# Side-chain swaps in an antibody Fv against a STAS domain protein

The target is a STAS domain-containing protein from Rhodobacterales: MPDIHFHALGPGRARSGEDPLIPFLIGARHAPVTISARDVPRLDAHRLQVLLVAQRQWAADGAEFRLTDLSPGFRDGLERLGLDGDHFDGEVQA

The starting antibody Fv: VH: QVQLQESGPGLVKPSETLSLTCTVSGSSLSSFKVHWVRQPPGKGLEGLGVIYQSGRTRYNSALMSRVTISKDNSKSQVSLKMSSLTAADTAVYYCARSRLHPILDVWGQGTTVTVSS VL: DIQMTQSPSSLSASLGDRVTISCSASQGIIAFLNWYQQKPDGTVKLLIYYADNLESGVPSRFSGSGSGTDYTLTISSLQPEDIATYYCQQGLILPRTFGGGTKLEIK

Folding the sequences together gives this model.
Amino acid sequence: MPDIHFHALGPGRARSGEDPLIPFLIGARHAPVTISARDVPRLDAHRLQVLLVAQRQWAADGAEFRLTDLSPGFRDGLERLGLDGDHFDGEVQA
Amino acid sequence: QVQLQESGPGLVKPSETLSLTCTVSGSSLSSFKVHWVRQPPGKGLEGLGVIYQSGRTRYNSALMSRVTISKDNSKSQVSLKMSSLTAADTAVYYCARSRLHPILDVWGQGTTVTVSS
Amino acid sequence: DIQMTQSPSSLSASLGDRVTISCSASQGIIAFLNWYQQKPDGTVKLLIYYADNLESGVPSRFSGSGSGTDYTLTISSLQPEDIATYYCQQGLILPRTFGGGTKLEIK
């Protein structure tokens, strides 16, 4: 069904032009989104900041924001930056 | 509705170990994080640590050698143990949950602990 | 650690007054800033999350604003039940840290 908003993060940030994460988020405003980190062993600071702002914005909108497939290395990277390794995890039950 | 309630001894002696319990009702303990926060008399709030849904813990670095947080999901209880107590550990102790990241949206009533010989 | 500075530390105001409480972070926190109310009996409640979102059940006279390092809690018309100490808290970087509190009294 086309009403699922899904984005797979690339292994690195786009080398030129706007990173595709940004137009995806703009186009999916007010709708639930799922973003997969399957291909990202460690997230760059630029895309992390975008995800943090988006998480806050989706919470304010009352819409679901999911970041999935986080590797242990990805979570360790969050902890090295002082964030909770579970920072992007939602509640287990609704 | 989710409720948290602290319990434990009101008076403990210096050098002993404090043992407090946070009892959770109205929701599964496995679905959110539980924080311990204290407030010394006339002072502000100080976070002690957090236990995650998974049972993983994180502690305030100034206190991490003396503090242990654990839980028992089947009893809906979270425990705080703090060793080597001094008068500086006299405080009201709260447990609180975070459901939405990193927001403490439900708090217990608090329990007063006095450390005195 | 991120230091949170609240001002004023205490405040006395009349019923119906507009009250403003400030909170400043030692570095940017991307509006991961929450406000809590602690009543005189010690009970603590969440008022505002993510700088400007009102928690369910909180009266609309409470509002929040701010960005970067500087945040504000406003009570548009002070009521008797607003006697409390108010704390800000940053939720971005571990450890989570609280401001020193603002004790609000009514003349």
């Amino acid at each position: 069904m086309p009403d699922i908003h899904f984005h797979a993060l690339g292994p690195g940030r786009a080398r030129s032009g706007e990173d595709p994460l940004i137009p995806f988020l703009i186009g999916a405003r007010h709708a639930p989104v799922t973003i997969s980190a399957r291909d990202v062993p460690r997230l760059d600071a630029h895309r992390l900041q975008v995800l943090l702002v988006a998480q806050r914005q989706w919470a304010a909108d009352g819409a679901e924001f999911r970041l999935t497939d986080l590797s242990p290395g990805f979570r360790d990277g969050l902890e090295r930056l002082g964030l909770d390794g579970d920072h992007f995890d939602g509640e287990v039950q609704a | 509705q989710v409720q948290l309630q602290e319990s434990g001894p009101g008076l403990v002696k210096p050098s002993e170990t404090l043992s407090l319990t946070c009892t959770v009702s109205g929701s599964s303990l496995s679905s959110f994080k539980v924080h311990w926060v204290r407030q010394p008399p006339g002072k502000g709030l100080e976070g002690l640590g957090v236990i995650y849904q998974s049972g993983r813990t994180r502690y305030n670095s100034a206190l991490m050698s003396r503090v242990t947080i654990s839980k028992d999901n089947s009893k809906s209880q979270v425990s705080l143990k703090m060793s080597s107590l001094t008068a500086a550990d006299t405080a009201v102790y709260y447990c609180a949950r975070s459901r939405l990241h990193p927001i403490l949206d439900v708090w217990g009533q608090g329990t007063t602990v006095t450390v005195s010989s | 650690d991120i230091q949170m500075t609240q001002s004023p530390s205490s405040l006395s105001a009349s019923l119906g007054d507009r009250v403003t409480i400030s909170c400043s972070a030692s570095q940017g926190i991307i509006a991961f800033l929450n406000w809590y109310q602690q009543k005189p009996d010690g009970t603590v409640k969440l008022l505002i999350y993510y700088a400007d979102n009102l928690e369910s059940g909180v009266p609309s006279r409470f509002s929040g604003s701010g960005s970067g390092t500087d945040y504000t809690l406003t009570i548009s018309s002070l009521q008797p039940e607003d006697i409390a100490t108010y704390y800000c808290q940053q939720g971005l970087i571990l450890p989570r840290t609280f401001g020193g509190g603002t004790k609000l009294e009514i003349k």

The site comprises a helical face running from Q49 to A60 and an acid-rich stretch from E79 to E91, most of it loop. Binder residues carry H: (heavy chain) or L: (light chain) and are numbered sequentially along each chain; target residues have no prefix. All structures and binding effects are computed with a model, not measured.

## Heavy-chain arginines and CDR-L1

The first candidate, H:R58→H, replaces an arginine that forms a salt bridge with E79. In terms of predicted binding, it is on par with the starting design, which is retained. Histidine makes no steady contact, while H:K33 gains a salt bridge with D86 and L:I30 packs against L52, perhaps offsetting the loss.

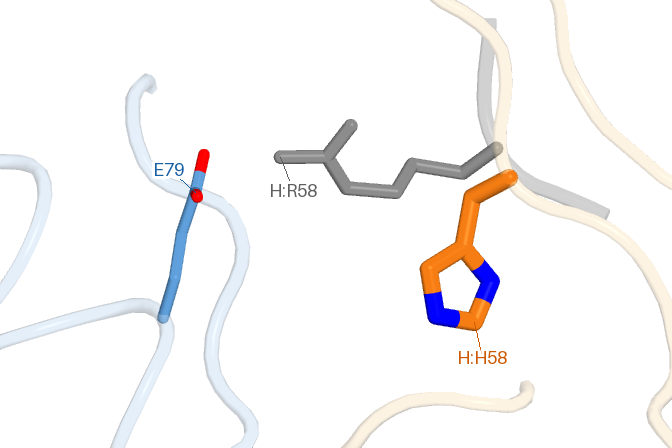
H:R58→H near E79, with the old side chain in gray, the new one in orange and target residues in blue. In every panel, a dashed line is a polar contact in that particular model; the text counts only contacts that most of the models share.

L:I30→P alters a residue whose backbone hydrogen-bonds to R56. By the model's reckoning, this candidate is a weaker binder than the starting design. It has no reliable pose; proline's ring may force CDR-L1 into an unsuitable shape.

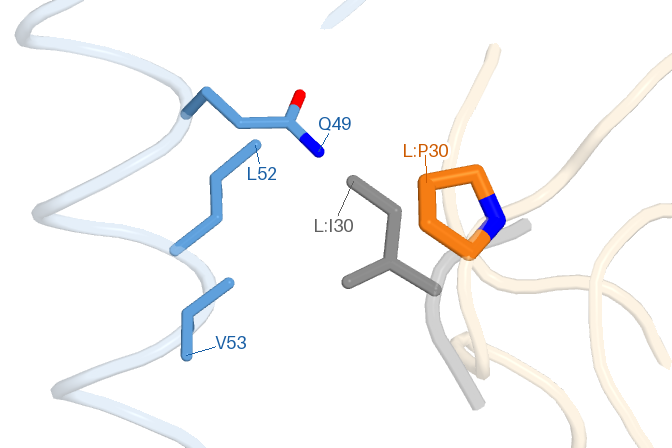
L:I30→P with Q49, L52 and V53.

H:R99→E reverses the charge of a residue that lies against E91 and forms a salt bridge with it. The candidate shows reduced predicted binding, and its placement is uncertain. Repulsion between the two glutamates is the likely cause.

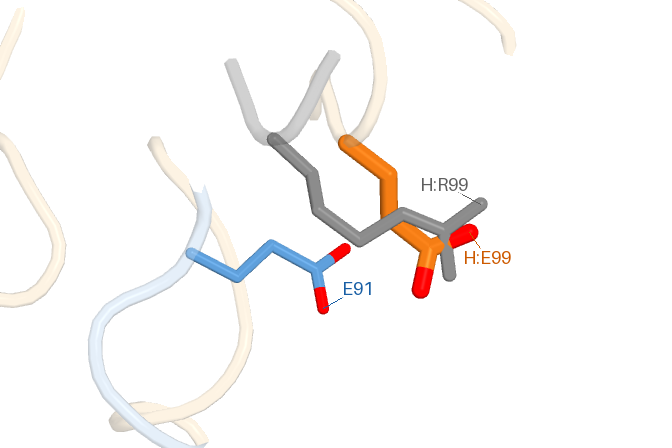
H:R99→E with E91.

L:F32→Y adds a hydroxyl to a ring that packs against L52 and H87. In silico, affinity improves, and this becomes the best design so far. Tyrosine preserves that packing, touches R56, and hydrogen-bonds to Q55 and the L52 backbone. The hydroxyl probably helps by anchoring an already well-placed ring to the helix.

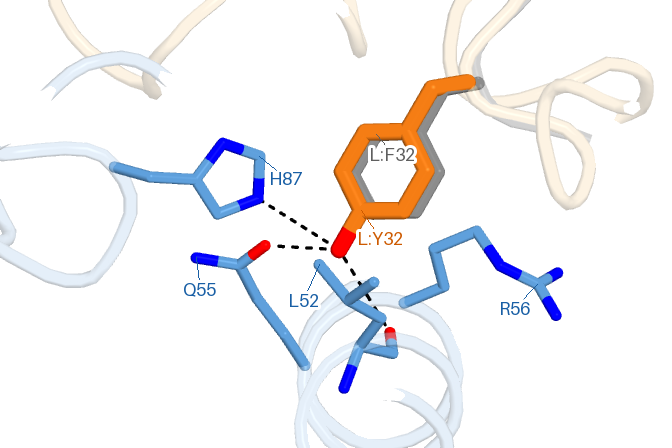
L:F32→Y with L52, Q55, R56 and H87.

## Across the light-chain loops

The next candidate pairs L:A31→T with L:L94→P. The alanine touches R56; the leucine packs against L83 and D84 and shares a backbone hydrogen bond with G82. The pair is expected to make the binder far inferior to the best design so far, and no dependable pose emerges. Proline lacks the backbone NH that may supply the G82 bond, and threonine could crowd R56, but the effects cannot be separated.

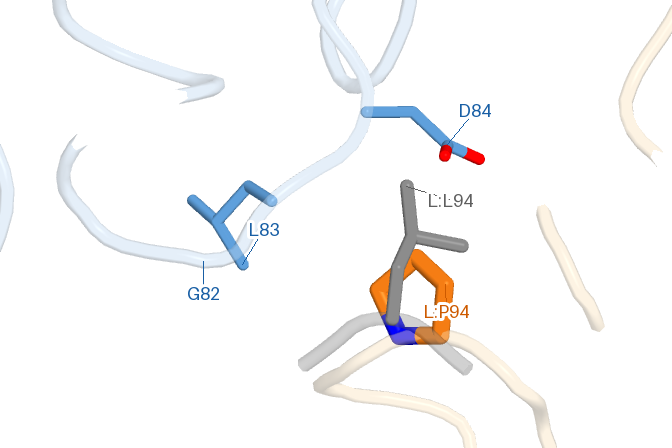
L:L94→P with G82, L83 and D84.

L:D52→N neutralizes an aspartate with no steady target contact. The model rates this candidate a weaker binder. Asparagine makes no contact either, so the contacts do not explain the decline, although CDR-L2 borders R56 and may benefit from a negative charge.

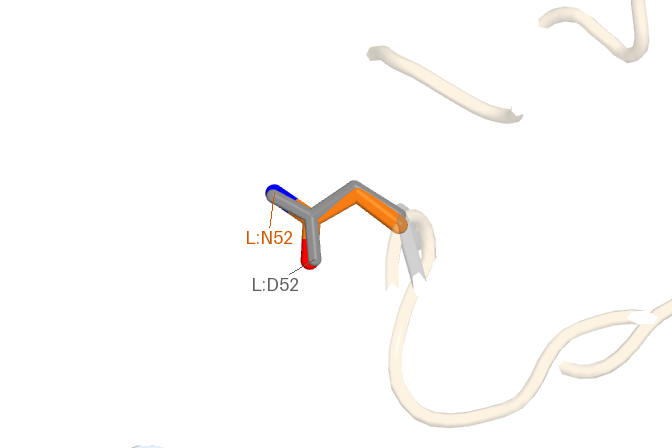
L:D52→N, with no target residue close enough to be drawn.

## The heavy chain at the acidic loop

H:K33→Q replaces a lysine that, in the best design so far, forms salt bridges with both D84 and D86. The candidate shows reduced computed binding. Glutamine engages neither, suggesting that the paired aspartates call for a positive charge rather than a merely polar group.

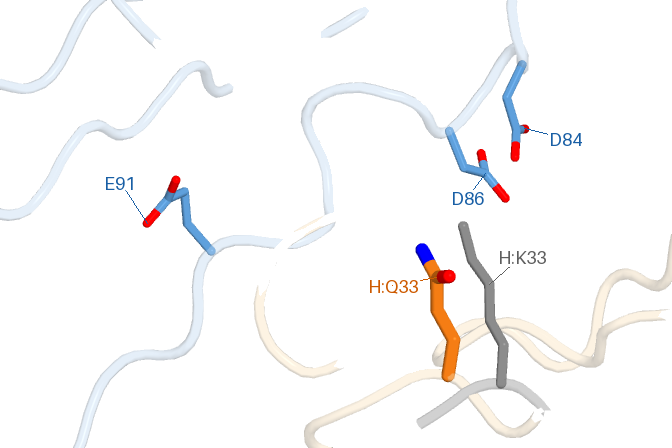
H:K33→Q with D84, D86 and E91.

H:P102→F changes a CDR-H3 residue that has no steady contact with the target. In silico, affinity improves, and the swap is carried forward. Phenylalanine also stays off the target, but H:L100 gains a backbone hydrogen bond to E91, while L:Y32 loses its contact with R56. The benefit is probably indirect, through a change in loop conformation.

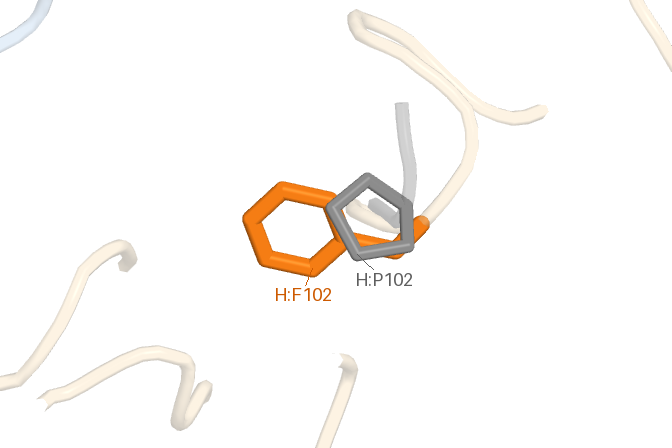
H:P102→F, with no target residue close enough to be drawn.

H:L100→K replaces the leucine that now makes this bond and packs against E91. Predicted binding falls far below that of the best design so far. Lysine still touches E91, but without the hydrogen bond or a salt bridge, and the pose shifts. H:H101 trades its bonds to the D86 and D89 backbones for one to H87, H:F102 meets D84, and L:Y32 loses its bond to L52. A nearby acid apparently does not make up for the disturbed loop fit.

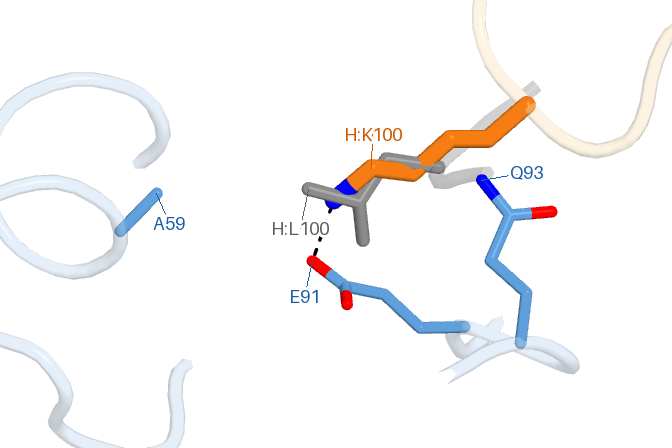
H:L100→K with A59, E91 and Q93.

## Tyrosines of CDR-L2 and CDR-H2

L:Y50→D replaces a ring that rests against R56 and A59. By the model's reckoning, the candidate is a much weaker binder, with no settled pose. Aspartate could in principle pair with R56, but it is probably too short and polar to replace the ring's broad contact with the helix.

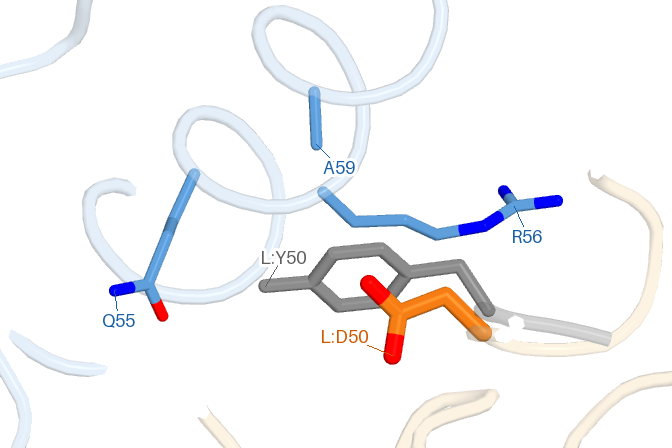
L:Y50→D laid onto the earlier design's pose, with Q55, R56 and A59.

H:S31→G and H:Y52→F are made together. The serine only grazes Q93, whereas the tyrosine hydrogen-bonds to D84 and packs against D84 and D86. The candidate shows sharply reduced predicted binding and cannot be placed reliably. Loss of the hydroxyl is a plausible cause, although glycine may also loosen CDR-H1.

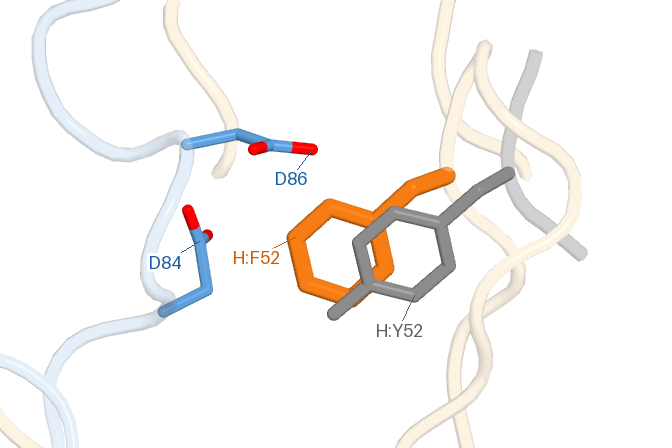
H:Y52→F with D84 and D86.

## Nonpolar contacts of the light chain

L:I30→L reshapes a side chain that now packs against L52. In silico, affinity improves, and this becomes the best design so far. Leucine keeps the L52 contact and adds Q49, probably because branching farther from the backbone lets it cover more of the helix.

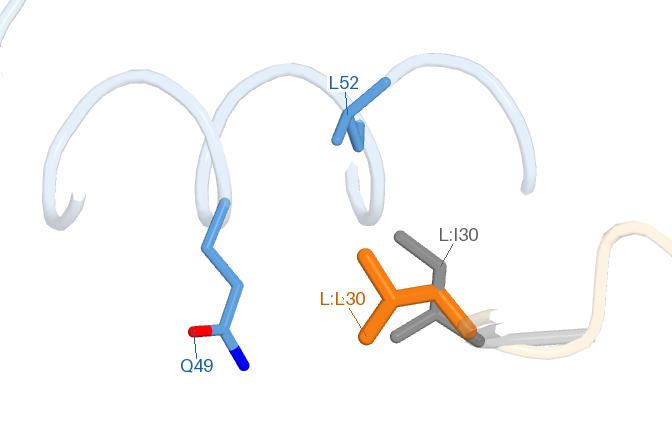
L:I30→L with Q49 and L52.

H:R99→E returns, paired with L:I93→F. By now the arginine only brushes E91, and the isoleucine packs against G82. The pair is predicted to make the binder inferior to the best design so far. Phenylalanine reaches both G82 and L83, while glutamate grazes G90 and E91. H:K33 loses both salt bridges and H:L100 its bond to E91, although H:R56, H:R58 and H:H101 gain polar contacts with D86, D84 and Q55, respectively. Given its earlier result alone, the glutamate is the likelier liability.

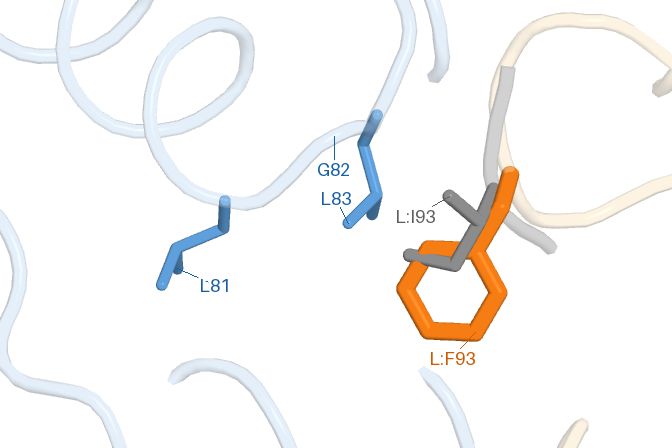
L:I93→F with L81, G82 and L83.

L:L30→I is combined with L:Y32→M. The leucine covers Q49 and L52; the tyrosine packs against L52 and H87 and bonds to Q55 and the L52 backbone. The model judges this candidate a far weaker binder and finds no convincing pose. Reverting to isoleucine restores an earlier design that did have one, which points to methionine, lacking both ring and hydroxyl, as the main problem.

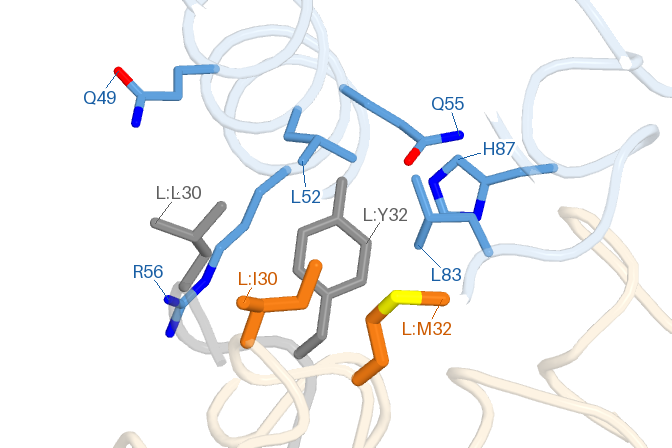
L:Y32→M and L:L30→I with Q49, L52, Q55, R56, L83 and H87.

L:N53→L places a nonpolar side chain where asparagine touches A60. The candidate shows reduced predicted binding. Leucine still touches only A60, while H:K33 loses both salt bridges, H:R56 gains one with D86, and H:H101 exchanges its bond to the D89 backbone for one to H87. This distant rearrangement may matter more than the local chemistry.

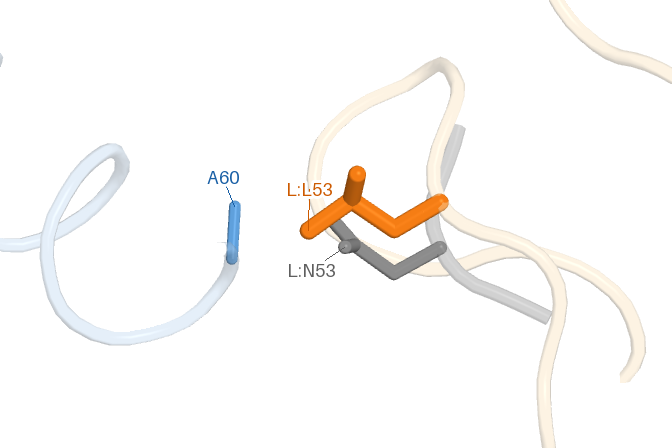
L:N53→L with A60.

H:R99→H accompanies L:L92→T. The arginine makes marginal contact with E91, and the leucine packs against L52. In silico, affinity declines steeply, and the pose is uncertain. Threonine may cover L52 poorly, and histidine gives up most of the positive charge near the acidic loop; neither swap is tested alone.

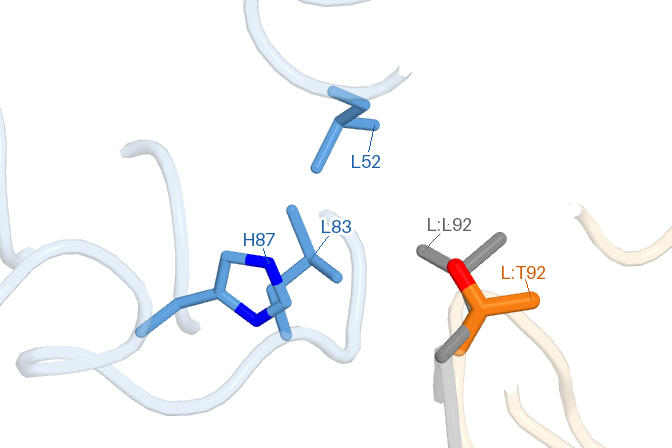
L:L92→T with L52, L83 and H87.

L:N53→L and L:I93→F are then combined, replacing residues that touch A60 and G82, respectively. The pair is expected to make the binder superior to the best design so far, and both swaps are kept. L:L53 now covers A59 and A60, L:F93 covers G82 and L83, and L:L92 also reaches L83. Broader nonpolar packing is a plausible reason. Because L:N53→L fares worse alone and L:I93→F is never tested alone, the gain belongs to the combination.

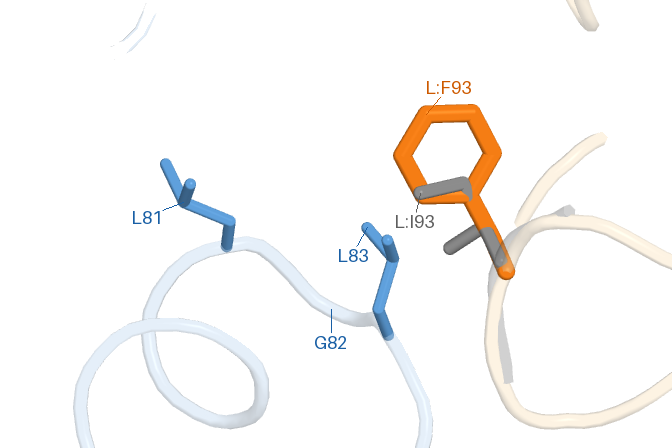
L:I93→F with L81, G82 and L83.

## The resulting interface

The best design overall carries H:P102→F, L:I30→L, L:F32→Y, L:N53→L and L:I93→F. It is predicted to bind far better than the starting Fv, with a confidently modelled interface.

Its sequence: VH: QVQLQESGPGLVKPSETLSLTCTVSGSSLSSFKVHWVRQPPGKGLEGLGVIYQSGRTRYNSALMSRVTISKDNSKSQVSLKMSSLTAADTAVYYCARSRLHFILDVWGQGTTVTVSS VL: DIQMTQSPSSLSASLGDRVTISCSASQGILAYLNWYQQKPDGTVKLLIYYADLLESGVPSRFSGSGSGTDYTLTISSLQPEDIATYYCQQGLFLPRTFGGGTKLEIK

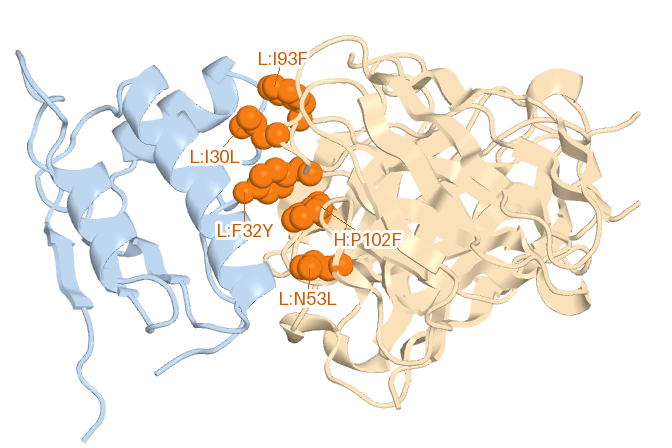
The final complex, with the target in pale blue, the binder in pale orange and side chains that differ from the start as orange spheres.

On the helical face, the predictions favor aromatic and aliphatic packing secured by hydrogen bonds: L:Y32 at L52 and Q55, L:Y50 at R56 and A59, and L:L30 at Q49 and L52. Acidic L:D52 forms a salt bridge with R56 in the final complex. Nonpolar L:L92, L:F93 and L:L94 surround L83, with L:L94 bonded to the G82 backbone; L:L53 is favored only together with L:F93.

At the acidic loop, they favor positive charges and hydrogen-bond donors, with H:K33 at D84 and D86, and H:Y52 and L:R96 at D84. H:R56 and H:R58 pair with E79, although the latter tolerates histidine. CDR-H3 binds through H:L100 and H:H101, apparently helped by phenylalanine at H:102.

The predictions argue against acids at H:99 or L:50, lysine at H:100, proline at L:30, neutralizing H:K33 or L:D52, and removing the ring at L:32. Less certainly, since these swaps occur only in pairs, they caution against proline at L:94, shrinking L:L92 and losing the H:Y52 hydroxyl.